The target is small ribosomal subunit protein bS16 from Bdellovibrionota, or possibly one domain of it. The site spans a few strands, the loops beside them and a helical surface, and the binder is an antibody Fv.

Target sequence: MLTVRLSRGGRKNDPVYTIVVTDSRKSRDGGFLEKLGQYNPHDATSLKNVKVDRLKALVASGATLSDTVRTLLSNQKIAL

Starting design: VH: QVQLVQSGAEVKKPGASVKVSCKASGYTFTKFVINWMRQAPGQGLEWMGWINPLVGESKYADKFQGRVTFTLDTSISTAYMELSRLRSDDTAVYYCARRMEGATALLYWGQGTLVTVSS VL: DVVMTQSPLSLPVTLGQPASISCRSSQSLLDSDGNNALHWYLQKPGQSPQLLIYKASDRASGVPDRFSGSGSGTDFTLKISRVEAEDVGVYYCMQSLGSTRTFGQGTKLEIK

Co-folded model of the target and the binder:
Amino acid sequence: MLTVRLSRGGRKNDPVYTIVVTDSRKSRDGGFLEKLGQYNPHDATSLKNVKVDRLKALVASGATLSDTVRTLLSNQKIAL
Amino acid sequence: QVQLVQSGAEVKKPGASVKVSCKASGYTFTKFVINWMRQAPGQGLEWMGWINPLVGESKYADKFQGRVTFTLDTSISTAYMELSRLRSDDTAVYYCARRMEGATALLYWGQGTLVTVSS
Amino acid sequence: DVVMTQSPLSLPVTLGQPASISCRSSQSLLDSDGNNALHWYLQKPGQSPQLLIYKASDRASGVPDRFSGSGSGTDFTLKISRVEAEDVGVYYCMQSLGSTRTFGQGTKLEIK
Repeated sequence: MLTVRLSRGGRKNDPVYTIVVTDSRKSRDGGFLEKLGQYNPHDATSLKNVKVDRLKALVASGATLSDTVRTLLSNQKIAL
Repeated sequence: QVQLVQSGAEVKKPGASVKVSCKASGYTFTKFVINWMRQAPGQGLEWMGWINPLVGESKYADKFQGRVTFTLDTSISTAYMELSRLRSDDTAVYYCARRMEGATALLYWGQGTLVTVSS
Repeated sequence: DVVMTQSPLSLPVTLGQPASISCRSSQSLLDSDGNNALHWYLQKPGQSPQLLIYKASDRASGVPDRFSGSGSGTDFTLKISRVEAEDVGVYYCMQSLGSTRTFGQGTKLEIK
């Protein structure tokens, strides 16, 4: 089952997040299928390079959103 | 109306810890980062860091890293700042603040919390 | 780390006269959208800071038009065209580029 989630990167005191699609049966050790955008956590509403059309296609194909991604997109008023 | 309401004044001894609360209302708590500042008596404003309520992530200013911890209780839309190993020069008013819509300027400020550290 | 330097640190002004406060950053404050991540605050005695100017030149809601901001990159100026008694307090610039925030030292404006 495909899941769209945030993947934490960056350093201990310099976090950055990537929106990714993963297989829900794999570990969360950074294994993802593709990058779908970037989230800068110093600004809770800041998104960069969000692939909205690709996200819509993934959801239409049965991919699920993590609770955090669902809330993030809702806060940004991005409807899928 | 966006509002940030902080906990009351505290008196502490050196070596203790203090935890200041900042209760947010009038907006979706996960939508905005909470910044923490302090101001010693007669001194300038000093940024301490931020906490992101959506992901639970924090950043601390280098001066405070290792002594300050930010936490949340999202069920009551409240952020906390805990400062440990207090010294007399930690005597200050502590503020929380949230940015405006459309810019990173801090528009909404709590009323401030005086923390006095004395032996 | 971005260093913010204000001048002057103390600014005595005669009522009705103009005032000018400088803020300089150790690096450019232009963000990727072309906005200057530089903001001005007034802290009146006994109060929390209040936002005056954001993005170097945009006046916050309810701020009188005698306040104006200018500058770009590393050099910024706050001007008060005619100082009134209610303008007494400490003025701060703050940078918000990227993940950190840094205040200037503050400029104490007093009526002489």

Numbering runs sequentially along each chain, with no antibody scheme. Binder residues carry a VH or VL label, and the rest belong to the target. The site's strands contribute R8, P15, Y17, Y39 and P41, its loops N13, D14 and H42 to A44, and its helical part T68, T71, L72 and N75. All structures and binding effects here are computed, not measured. Each step changes the parent, meaning the best design so far.

Should the binder carry VH K59→S, VH R99→E and VL R101→S, its affinity is predicted to fall sharply, so the parent stays. VH K59 forms a salt bridge with target D14 and VH R99 with D43, while VL R101 only grazes H42. The variant has no reliable placement on the target. Removing these charge pairs and setting an acid beside D43 is a plausible cause, though the changes are not tested separately.

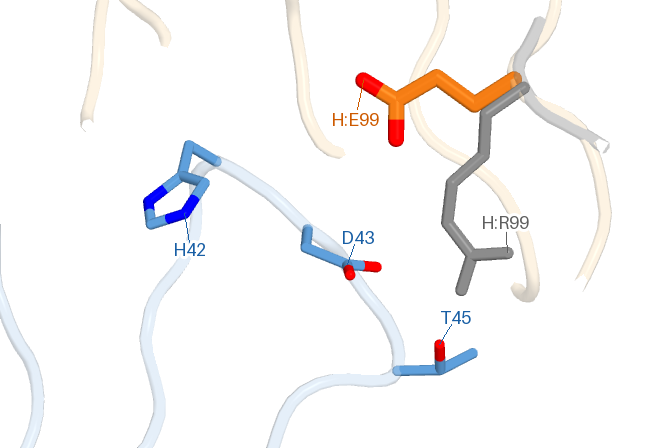
VH R99→E laid onto the parent's pose near H42, D43 and T45, with the old side chain gray, the new one orange and target residues blue. Dashes in these pictures mark polar contacts in a single prediction; the text follows the consensus of the predictions, so the two can differ.

With VH N52→R, predicted affinity drops steeply, and the change is discarded. This CDR-H2 asparagine lies against target P41 and hydrogen bonds to its backbone and to Y39. Arginine leaves no convincing bound arrangement, probably because it is too long for such close quarters.

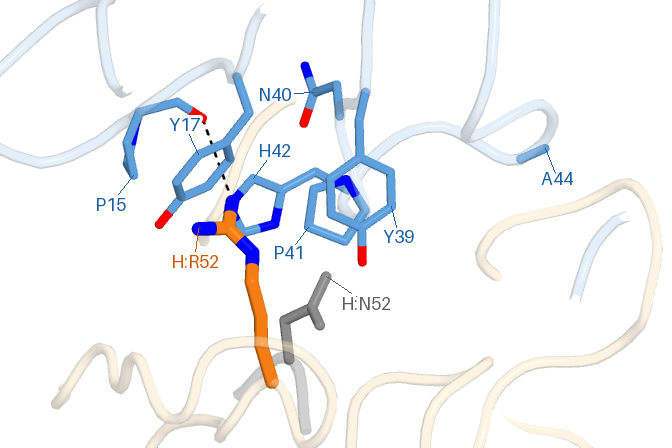
VH N52→R among target P15, Y17, Y39, P41 and H42.

VH N52→Q, VH V55→L and VL R101→Y may together render the binder far less potent than the parent, according to the prediction, and none is kept. VH N52 and VH V55 normally cover target P41, Y39 and Y17, but the variant cannot be placed with confidence. Both side chains grow by a carbon, which suggests crowding, although the new VL tyrosine could also contribute.

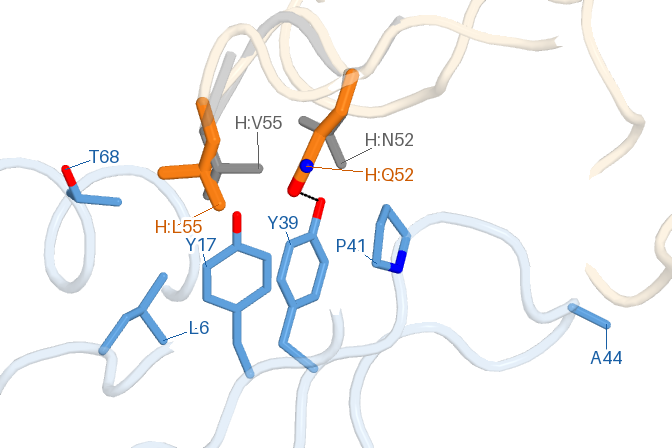
VH V55→L and VH N52→Q near target L6, Y17, Y39 and P41.

Should the binder carry VH V33→F, VH S58→D and VL S99→Q, its affinity is expected to fall a long way, leaving the parent in place. VH V33 rests on the target loop from H42 to A44, VL S99 meets H42, and VH S58 skims N13 and P15. All the replacements are larger, but without a trustworthy structure for the variant, blame is hard to assign.

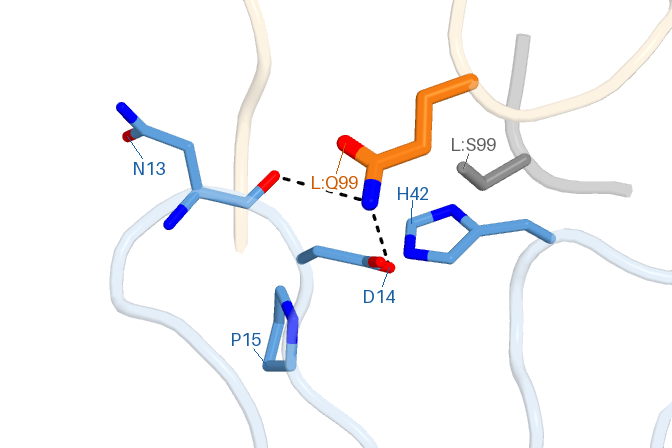
VL S99→Q near target N13, D14, P15 and H42.

With VH T104→I, computed affinity stays about where it is, and the parent keeps its threonine. This CDR-H3 residue goes from brushing target D43 to resting against it. A hydrocarbon side chain has little to offer a charged aspartate, which may be why closer contact earns nothing.

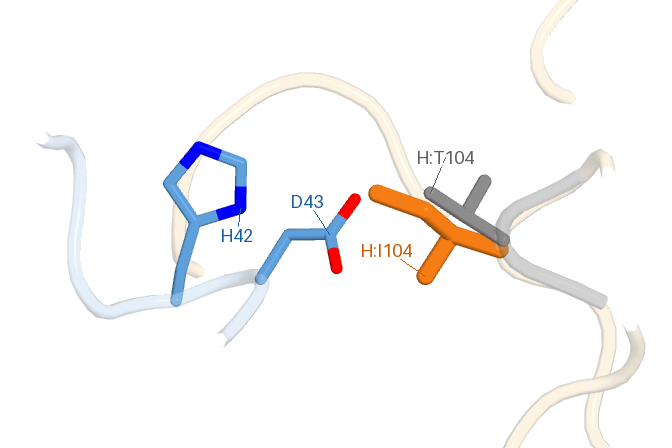
VH T104→I beside target H42 and D43.

VH L54→N is predicted to render the binder much less potent, and is set aside. The CDR-H2 leucine nestles among target Y39, T68, T71 and L72, where strand meets helix. Asparagine is similar in shape but polar, and no dependable complex emerges with it. The likely lesson is that this patch needs a nonpolar partner.

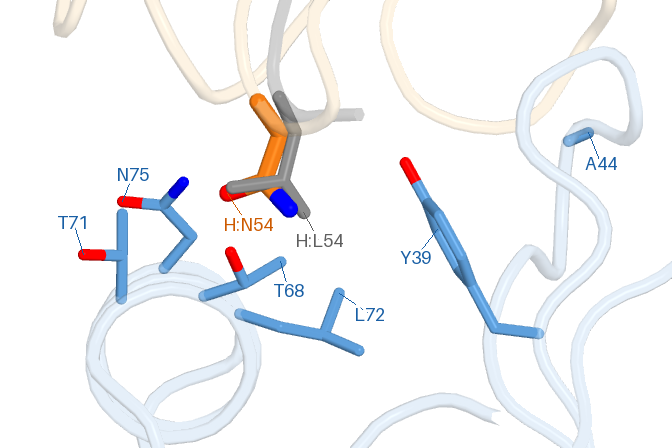
VH L54→N among target Y39, T68, T71, L72 and N75.

Should the binder carry VL A60→L, its modelled affinity will hold roughly steady, so the parent is unchanged. Neither side chain at this CDR-L2 position makes lasting contact with the target. Elsewhere, VH E57 gains packing against target R8 and VH R99 loses its packing against D43, with no evident net effect.

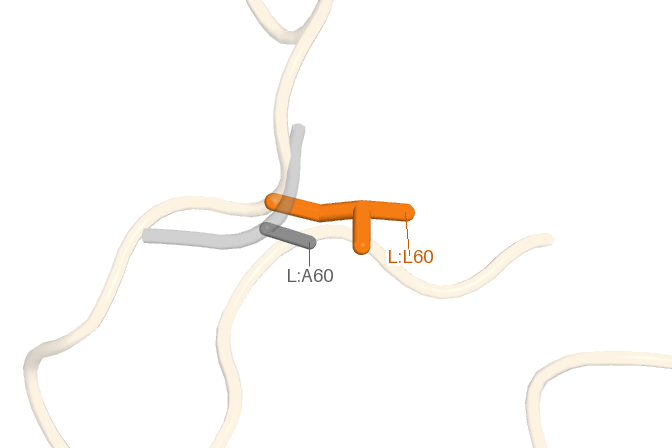
VL A60→L, with no target residue close enough to draw.

With VH T28→Q, VL G98→A and VL R101→S, predicted affinity falls, and the set is dropped. VH position 28 only grazes target N75 either way. In CDR-L3, the backbone hydrogen bond from VL G98 to target H42 disappears, as does the light touch of VL R101. VH K59 also loses its salt bridge to D14. A looser hold on H42 is a reasonable explanation, but this step isolates no single change.

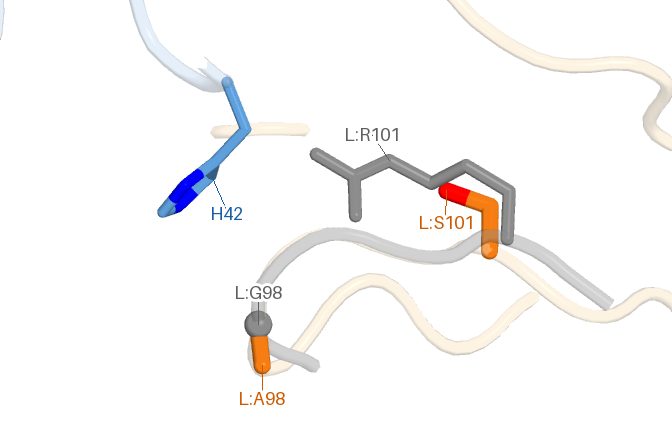
VL G98→A and VL R101→S beside target H42.

VH T104→S may leave the binder about as potent as the parent, by the computed comparison, and is not adopted. Serine gives up threonine's faint contact with target D43. The salt bridge from VH K59 to D14 vanishes here too, which hints that it is dispensable.

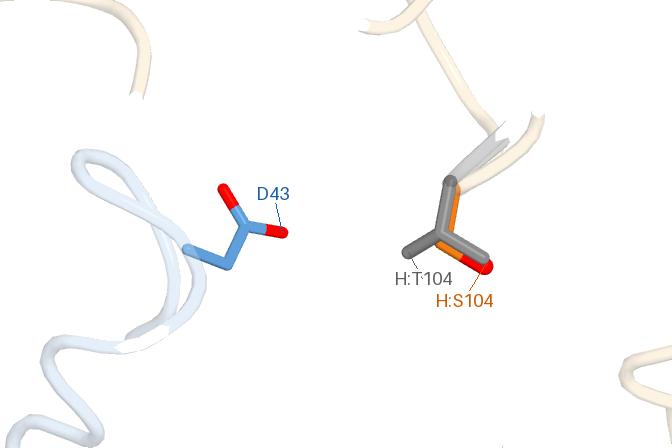
VH T104→S near target D43.

Should the binder carry VH V33→I, VH R99→P and VL D31→S, its affinity is predicted to rise, and this variant becomes the parent. Locally, the changes mostly remove contacts. VH I33 leaves the target's H42 to A44 loop and just reaches P41, VH P99 gives up arginine's bonds to D43 and T45, and VL position 31 has no stable contact before or after. The VH K59 salt bridge to D14 also goes.

The gains appear elsewhere: VH T104 settles against target D43, and VL R101 hydrogen bonds to the backbone of H42. The binder may be sitting more comfortably on this loop, though credit belongs to the changes as a set.

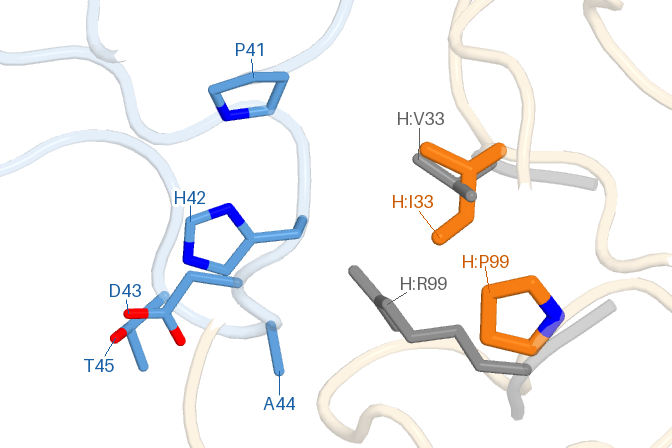
VH V33→I and VH R99→P along target P41 to T45.

With VH L54→F, VH A103→V and VH T104→F, expected affinity falls, so the parent stands. The phenylalanines keep their predecessors' partners, the target patch around Y39 and L72 for VH F54 and D43 for VH F104. VH V103 loses a marginal contact with A44, and VH T30 loses its hydrogen bond to N75, although VH K59 regains D14 and VH Q65 leans on N13. The added bulk may shift the fit, but its effects cannot be separated.

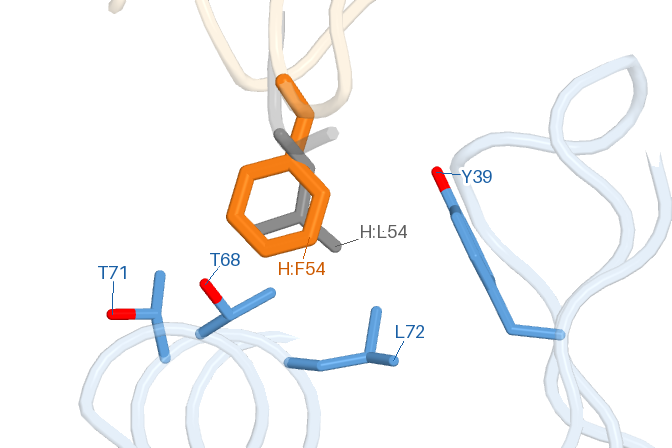
VH L54→F among target Y39, T68, T71 and L72.

VH L54→N, now made in the current parent, is predicted to render the binder far less potent and is rejected. Leucine's snug contact with target Y39 and the helix again gives way to an uncertain placement. The same result in two backgrounds strengthens the case for a hydrophobic residue here.

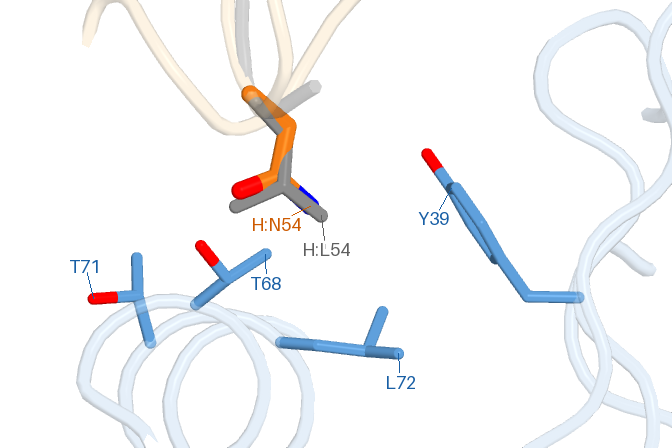
VH L54→N laid onto the parent's pose near target Y39, T68, T71 and L72.

Should the binder carry VH T104→D, its computed affinity will hardly move, and threonine stays. Where threonine rests against target D43, aspartate brings a like charge close to it, but also hydrogen bonds to the backbone of A44. The repulsion and the new bond may roughly cancel, or this position may simply matter little.

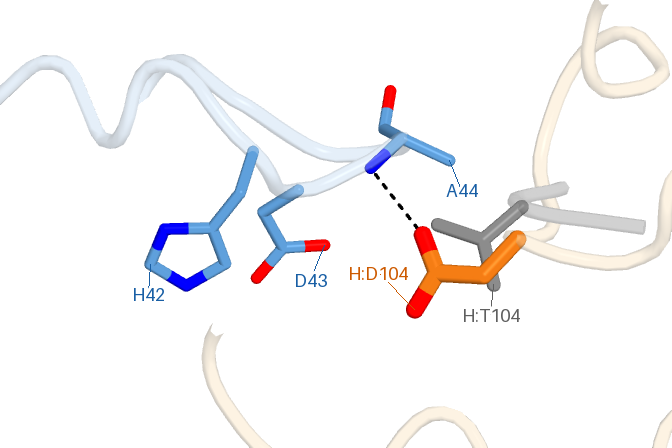
VH T104→D beside target H42, D43 and A44.

With VH N52→I, predicted affinity rises, and the change joins the parent. Isoleucine gives up the hydrogen bonds to target Y39 and the P41 backbone while staying against P41. Around it, VH I33 closes onto P41, VH W50 shifts from P41 to P15, and the VH T30 backbone bonds to N75. A compact nonpolar side chain seems to suit the proline ring better than asparagine or the longer arginine and glutamine. Hydrogen bonds can be worth less than they look, since polar groups must shed water to form them.

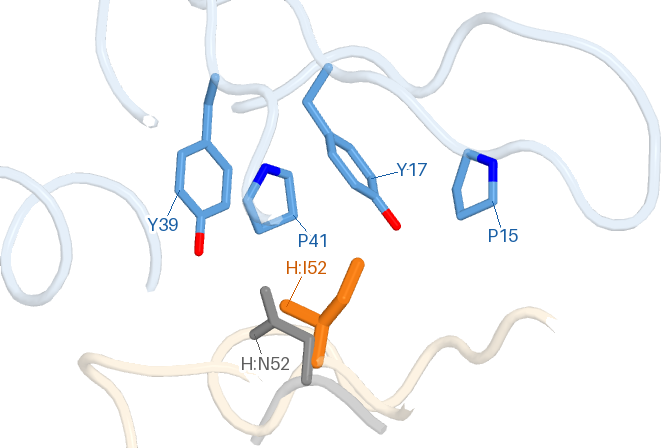
VH N52→I among target P15, Y17, Y39 and P41.

VH S58→Y, VH G102→Q and VH T104→A may render the binder much less potent, as modelled, and are not carried forward. VH Y58 loses serine's slight contact with target N13 and P15, VH Q102 still only skims A44, and VH A104 trades packing on D43 and A44 for a brush with H42. Backbone hydrogen bonds from VH T30 to N75 and VH Y60 to N13 break. VL R101 moves its bond from the backbone of H42 to the side chain, and VL S99 meets D14. Such scattered effects suggest that the whole interface shifts.

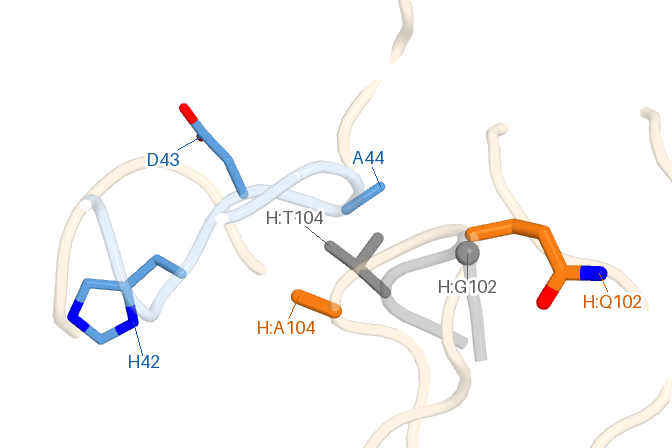
VH T104→A and VH G102→Q near target H42, D43 and A44.

Should the binder carry VH S58→T, its affinity is expected to fall sharply, so serine remains. Both residues make only glancing contact with target N13 and P15, and the contacts do not explain the loss. Every larger residue tried here appears in a much poorer design, so the shape of CDR-H2 may depend on a small one.

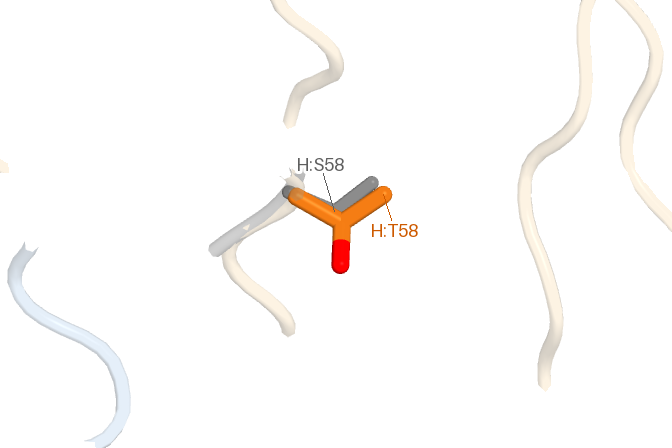
VH S58→T, with no target residue near enough to show.

With VH P99→K, computed affinity rises, giving a new parent. Proline at this CDR-H3 position has no lasting target contact, whereas lysine hydrogen bonds to the backbone of target A44. That bond plausibly accounts for the gain. A positive charge may also suit the neighbourhood of D43, though the original arginine's salt bridge does not return.

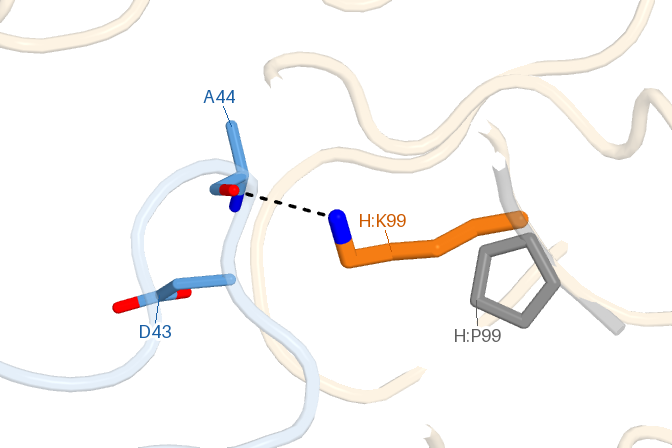
VH P99→K beside target D43 and A44.

VH L54→Q is predicted to render the binder far less potent than the parent, and leucine is retained. Glutamine still lies against target Y39, T71 and L72, and even adds hydrogen bonds to N75 and the backbone of T68. Those bonds apparently fail to repay the cost of burying an amide in a largely nonpolar patch, consistent with the asparagine steps.

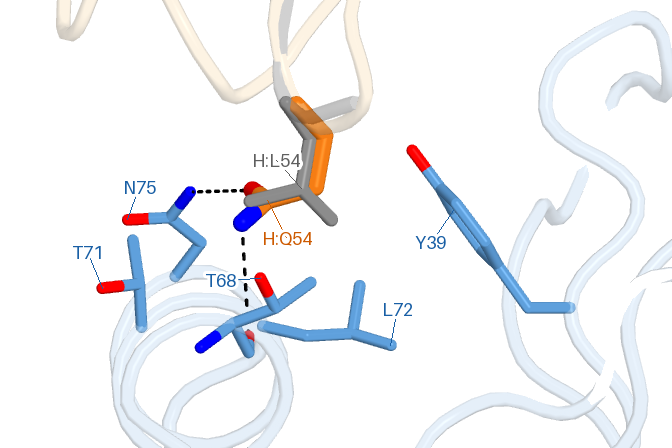
VH L54→Q among target Y39, T68, T71, L72 and N75.

The best design overall carries VH V33→I, VH N52→I, VH R99→K (by way of proline) and VL D31→S. It is predicted to bind far better than the starting design, and its interface is modelled with confidence.

Final design: VH: QVQLVQSGAEVKKPGASVKVSCKASGYTFTKFIINWMRQAPGQGLEWMGWIIPLVGESKYADKFQGRVTFTLDTSISTAYMELSRLRSDDTAVYYCARKMEGATALLYWGQGTLVTVSS VL: DVVMTQSPLSLPVTLGQPASISCRSSQSLLSSDGNNALHWYLQKPGQSPQLLIYKASDRASGVPDRFSGSGSGTDFTLKISRVEAEDVGVYYCMQSLGSTRTFGQGTKLEIK

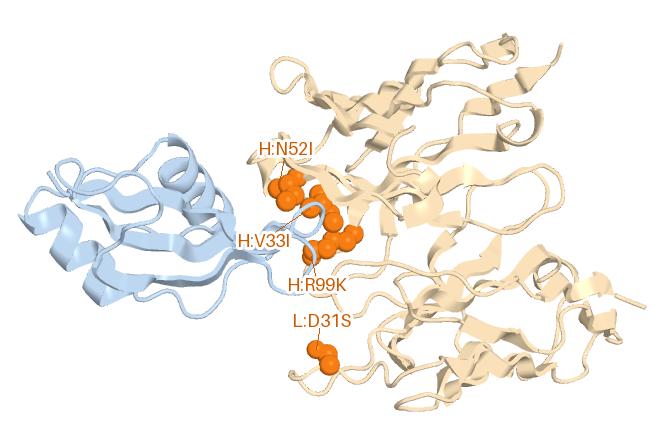
The whole final complex, with the target pale blue, the binder pale orange and the side chains that differ from the start as orange spheres.

Against this target, the predictions favor a nonpolar centre built from medium-sized side chains. The clearest preferences are VH L54 between target Y39 and the helix, and VH I52 on P41. Around them, VH I33 covers P41 and H42, VH W50 covers P15 and H42, and VH V55 meets Y17, though none of these is tested alone.

At the edges, the favored design uses polar groups, often bonded to the target's backbone. VH K99 reaches A44, VL R101 reaches H42, and VH K59 reaches N13, while VH E57 pairs with R8 and VH T30 holds N75. Of these, only VH K99 is supported by a single change.

The predictions argue against polar amides at VH position 54, a long charged residue at VH 52, and even a modest enlargement of VH S58. An acid at VH 99 and the loss of VL G98 or VL R101 are suspect, but only from combined changes. VH 104 accepts isoleucine, serine or aspartate with little effect. Above all, the predictions favor keeping the centre hydrophobic and closely fitted, even when a polar replacement would add hydrogen bonds.